# Changes to a minibinder for a MoaD/ThiS family protein

The target is a MoaD/ThiS family protein from a Nitrososphaeria archaeon.

Target sequence: MGNNLIRLRIVGITDHTIERIHNISSESSLYDILKEVLKDQRNMLNYISEKLLDGRLLLIINGLSVYRFSDLRSITVKPGDEVAILPVVFGGCKQL

Starting binder sequence: SYKTDADYLRDVEPRLKRMKRRGDDTRGLIGRFLMVLSLMPPKEREEFEREHGDFIEEVRRDLQ

All structures and binding effects described here come from computation rather than experiment.

## Y to F at position 2

What does Y to F at position 2, in the binder's opening loop, do?

Predicted binding is improved, and this variant becomes the running best. Both rings lie against target R68, F69 and S70. F2 gives up the hydrogen bond to S70 but gains a backbone-to-backbone one with R68, while binder Y8 loses its bond to the backbone of target Y67. The hydroxyl at position 2 appears dispensable.

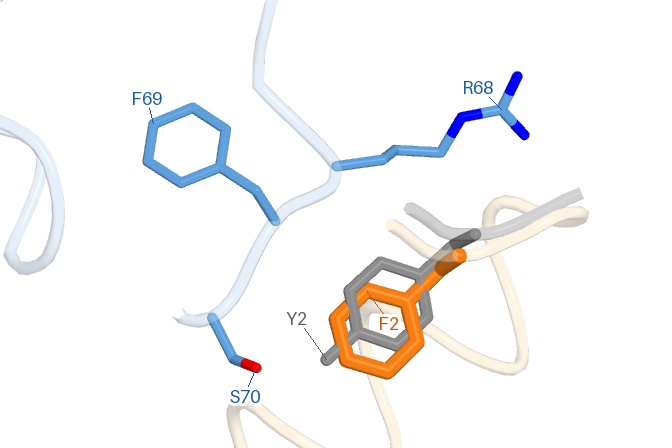
Y to F at position 2 beside target R68, F69 and S70, with the old side chain gray, the new one orange and target residues blue. Here and below, any dashes link polar atoms that lie close in one sampled model; the text follows the consensus of the predictions, so the two can differ.

## Y to E at position 8

How does Y to E at position 8, in the first helix, fare?

It is predicted to be very harmful and is dropped. Y8 rests against target Y67 and R68, whereas the variant cannot be placed reliably on the target. A short, charged side chain probably cannot replace the ring's broad surface.

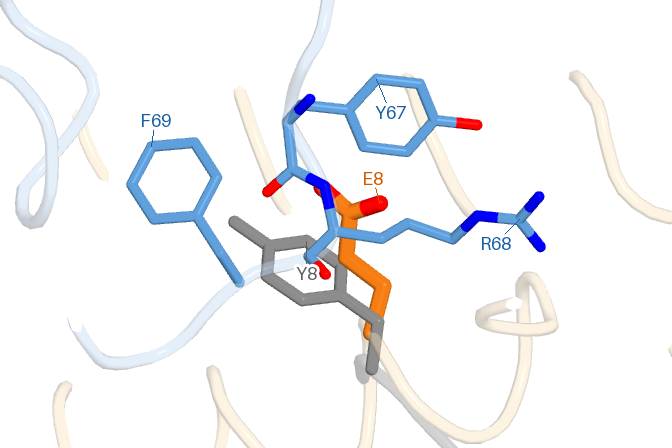
Y to E at position 8, overlaid on the earlier pose, with target Y67, R68 and F69.

## R to K at position 15 and R to S at position 32

What follows from pairing R to K at position 15 with R to S at position 32, one in each of the first two helices?

Predicted binding is sharply reduced, so neither is kept. Binder R15 hydrogen-bonds to the backbone of target L53, while binder R32 bonds to the backbone of target L52 and L57 and leans on Y67. The variant has no trustworthy bound position. Losing arginine's reach and multiple hydrogen-bond donors may matter, but the two effects cannot be separated.

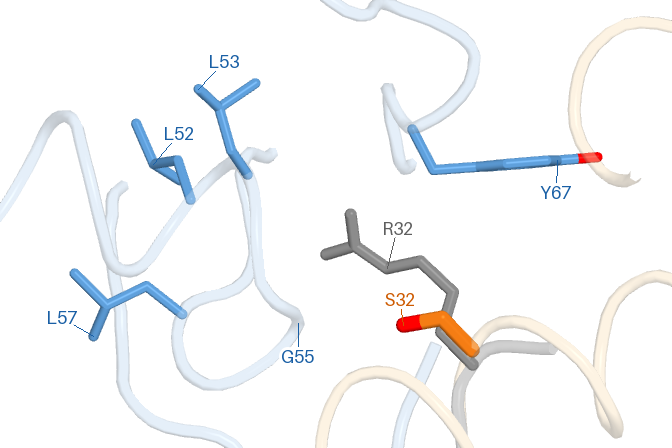
R to S at position 32, overlaid on the earlier pose, with target L52, L53, G55, L57 and Y67.

## D to H at position 11 and G to F at position 31

What about D to H at position 11, in the first helix, with G to F at position 31, in the second?

The pair is predicted to be helpful, and both join the running best. H11 settles against target S70, which D11 only grazes. F31 meets target F90, where glycine has no lasting contact. Binder R15 also trades its backbone bond for salt bridges to target E50 and D54 and rests against L53. Added contact surface may explain the gain, though neither change can be credited alone.

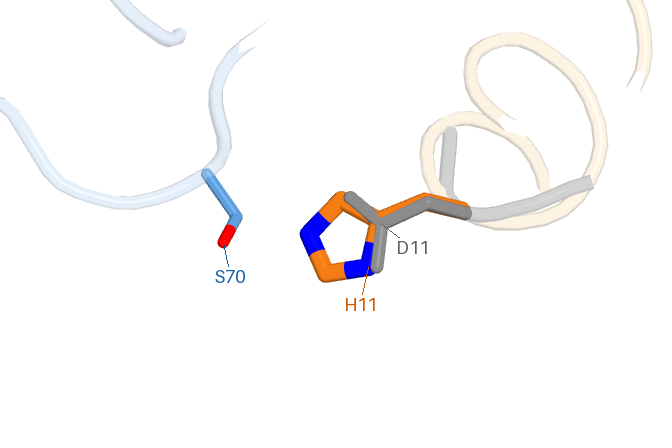
D to H at position 11 with target S70.

## F to W at position 31

Does F to W at position 31 make a difference?

Predicted binding is essentially unchanged, and F31 stays. Either ring lies against target F90, so the larger one seems to fit without adding anything useful.

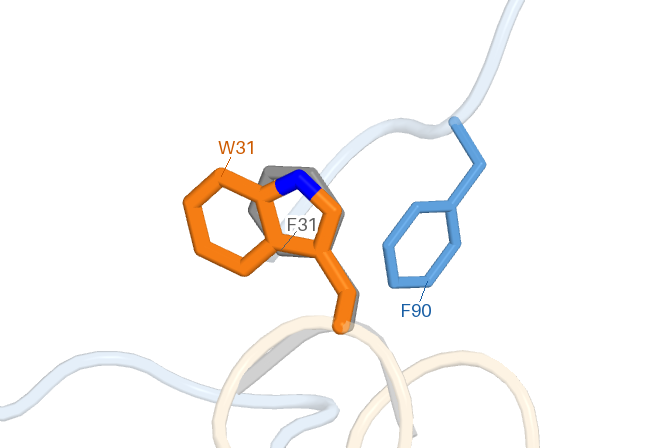
F to W at position 31 with target F90.

## S to Y at position 1 and T to D at position 4

How does the opening loop take S to Y at position 1 with T to D at position 4?

The combination is predicted to be very harmful and is discarded. S1 skims target R68, F69 and S74, whereas Y1 lies against target I75. Position 4 only brushes target R68 either way. Binder K3 loses its backbone hydrogen bond to R68, and binder R15 its salt bridge to target E50. These losses may outweigh the new contact, but either change could cause them.

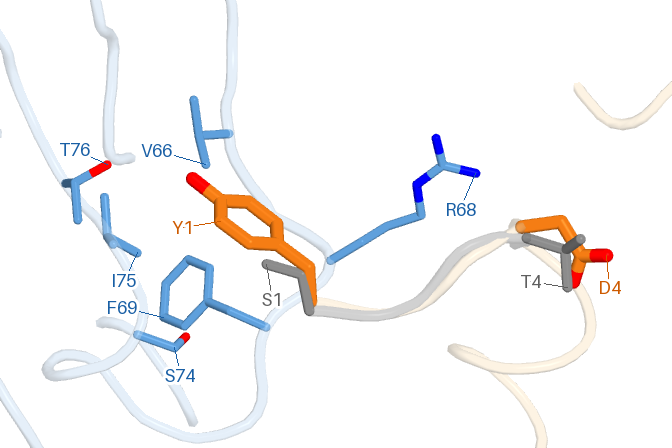
S to Y at position 1 and T to D at position 4, with target V66, R68, F69, S74, I75 and T76.

## S to G at position 1 and V to A at position 36

What happens with S to G at position 1 plus V to A at position 36, in the second helix?

Predicted binding is greatly reduced, and the running best stands. Position 1 touches the target only lightly before and after. V36 sits against target Y67, which A36 hardly reaches. Binder Y8 regains its bond to the Y67 backbone and binder M35 comes against Y67, evidently without compensating. Lost nonpolar contact is a plausible cause, although a more flexible chain end could contribute.

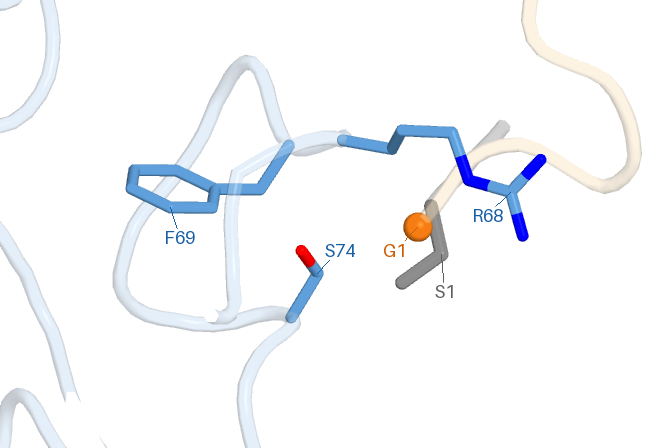
S to G at position 1 with target R68, F69 and S74.

## F to L at position 2

What is the effect of F to L at position 2?

Predicted binding is reduced, so F2 remains. L2 still contacts target R68, F69 and S70, but the backbone hydrogen bonds from binder positions 2 and 3 to R68 disappear. Phenylalanine's flat ring may seat this loop better than a branched side chain does.

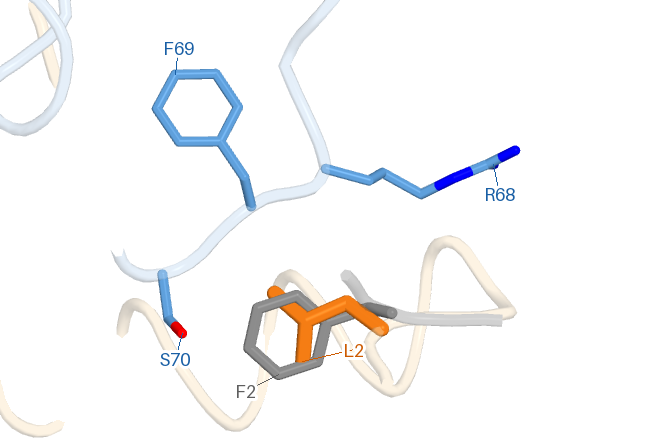
F to L at position 2 with target R68, F69 and S70.

## D to N at position 25

How does D to N at position 25, in the loop between the first two helices, turn out?

The change is predicted to be harmful and is not kept. D25 forms a salt bridge with target R56, while N25 merely rests against it. The two side chains are similar in size, which suggests that the negative charge matters.

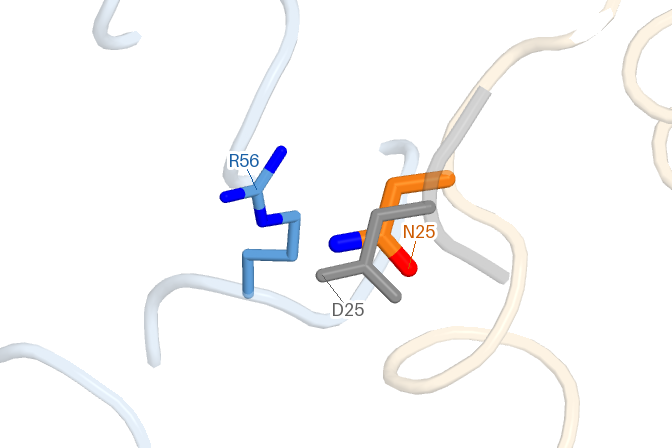
D to N at position 25 with target R56.

## G to F at position 28

What does G to F at position 28, early in the second helix, bring?

Predicted binding is improved, giving a new running best. Glycine only skims target D54, G55, R56 and F90. F28 fits against target G55, R56, V88 and F90, although binder R32 loses its contact with target Y67. The ring probably fills a partly nonpolar space that glycine leaves empty.

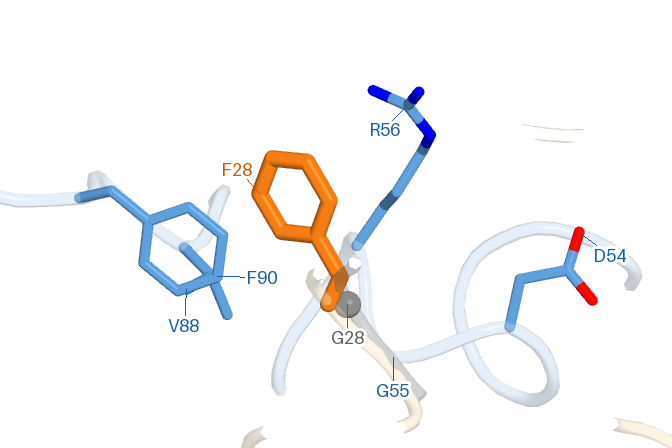
G to F at position 28 with target D54, G55, R56, V88 and F90.

## P to E at position 14

Does P to E at position 14, in the first helix, matter?

It is predicted to be harmless but brings no clear gain, so P14 stays. Neither residue keeps in contact with the target, which likely explains the tolerance.

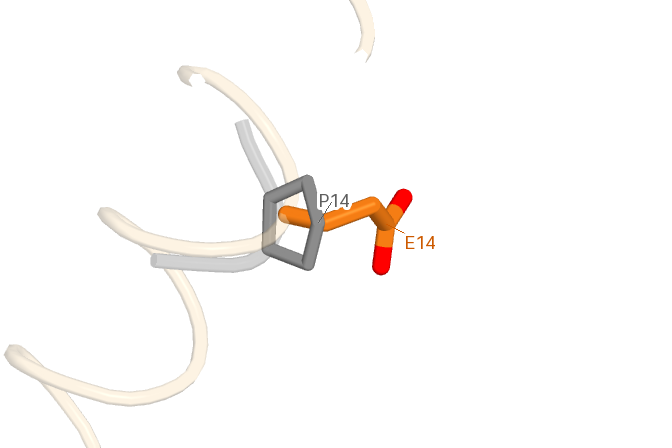
P to E at position 14, with no target residue near enough to draw.

## F to Q at position 28

Where does F to Q at position 28 lead?

Predicted binding is much reduced, and F28 is retained. Q28 still meets target R56 and V88 but no longer lies against G55 or F90. Binder L29 loses its backbone hydrogen bond with target D54, and binder F31 leaves target F90. The ring at position 28 thus seems to support its neighbors' contacts too.

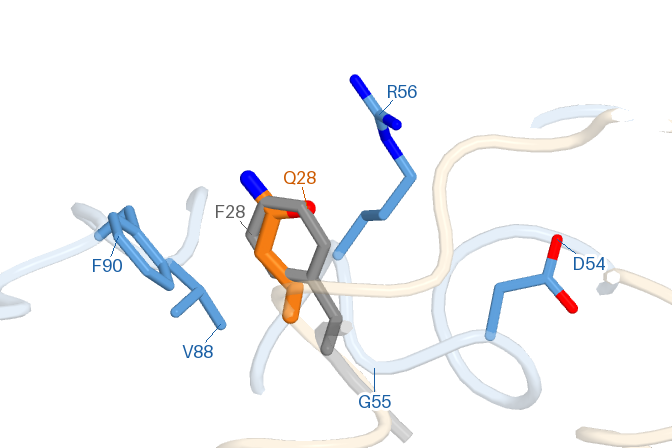
F to Q at position 28 with target D54, G55, R56, V88 and F90.

## D to K at position 5 and F to H at position 28

What comes of D to K at position 5, in the first helix, alongside F to H at position 28?

Together they are predicted to be very harmful, and both are dropped. D5 hydrogen-bonds to target Y67 and forms a salt bridge with target R68, while F28 covers the patch around target V88 and F90. The variant yields no dependable complex. Lysine could repel R68, and histidine is smaller and more polar than phenylalanine, so either or both may be responsible.

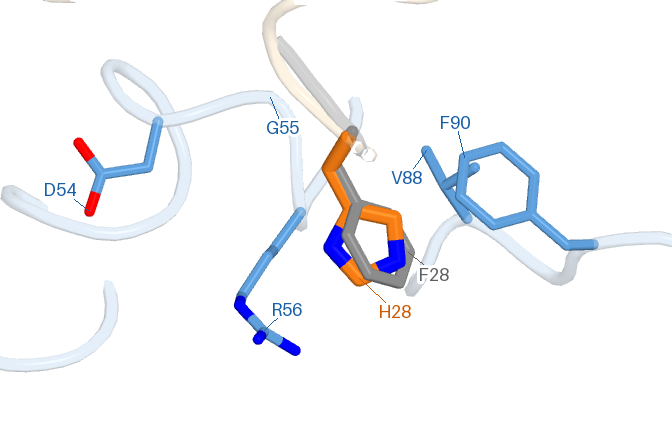
F to H at position 28, overlaid on the earlier pose, with target D54, G55, R56, V88 and F90.

## F to E at position 2

How does the binder respond to F to E at position 2?

Predicted binding is reduced, leaving the running best in place. E2 keeps the backbone bond and contact with target R68 and adds a hydrogen bond to target S70, but no longer nestles against F69 and S70. Binder R32 also loses its bond to the backbone of target L52. As with tyrosine, bonding to S70 seems less valuable than phenylalanine's fit.

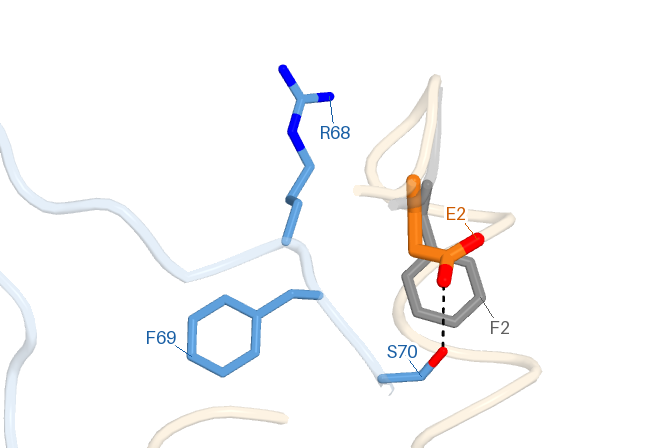
F to E at position 2 with target R68, F69 and S70.

## R to Q at position 32

What does R to Q at position 32 do?

This change is predicted to be harmful, so R32 stays. Arginine hydrogen-bonds to the backbone of target L52 and L57, whereas Q32 only brushes target G55 and Y67. Glutamine is probably too short to make those bonds, which fits the earlier variant containing S32.

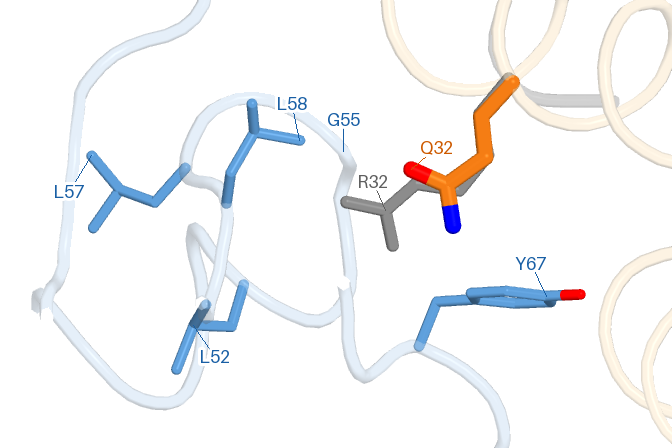
R to Q at position 32 with target L52, G55, L57, L58 and Y67.

## K to E at position 3

What results from K to E at position 3, in the opening loop?

Predicted binding is about unchanged, and K3 is kept. Both residues make a backbone hydrogen bond to target R68, which may be why reversing the side chain's charge has little effect.

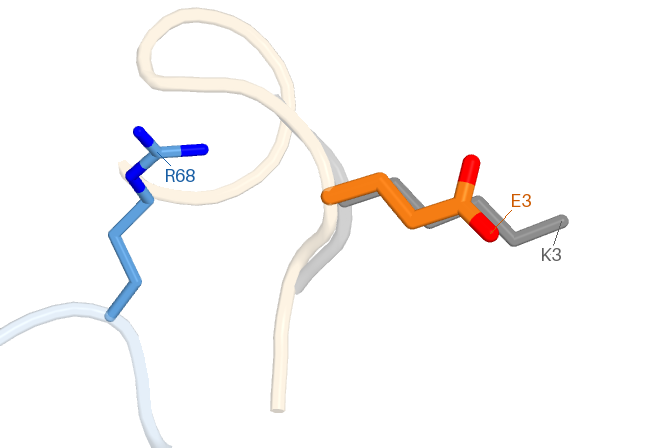
K to E at position 3 with target R68.

## The final design and what the target favors

The best design carries Y to F at position 2, D to H at position 11, G to F at position 28 and G to F at position 31. Its predicted binding is greatly improved over the start, and its interface is modelled with confidence.

Final binder sequence: SFKTDADYLRHVEPRLKRMKRRGDDTRFLIFRFLMVLSLMPPKEREEFEREHGDFIEEVRRDLQ

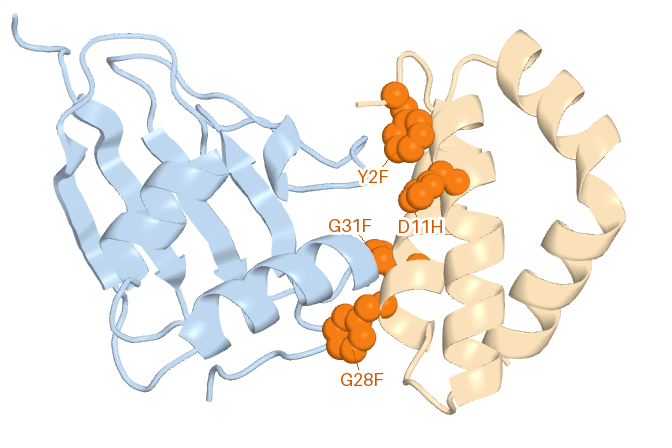
The final complex, with the target pale blue, the binder pale orange and side chains that differ from the start as orange spheres.

The predictions favor aromatic side chains on two target patches. Along target Y67 to S70, they prefer F at binder position 2 and Y at 8. Around target V88 and F90, they prefer F at binder position 28, with F or W equally suitable at 31.

They also favor a negative charge at binder position 25 for target R56, and arginine at 32 to reach the backbone of target L52 and L57. Support for binder D5, H11, R15 and V36 is less direct, since each was changed only in a pair. Binder positions 3 and 14 tolerate glutamate.

The predictions argue against replacing the rings at positions 2, 8 and 28 with the nonaromatic residues tried, neutralizing D25, shortening R32 or disturbing the opening loop's backbone bonds to target R68.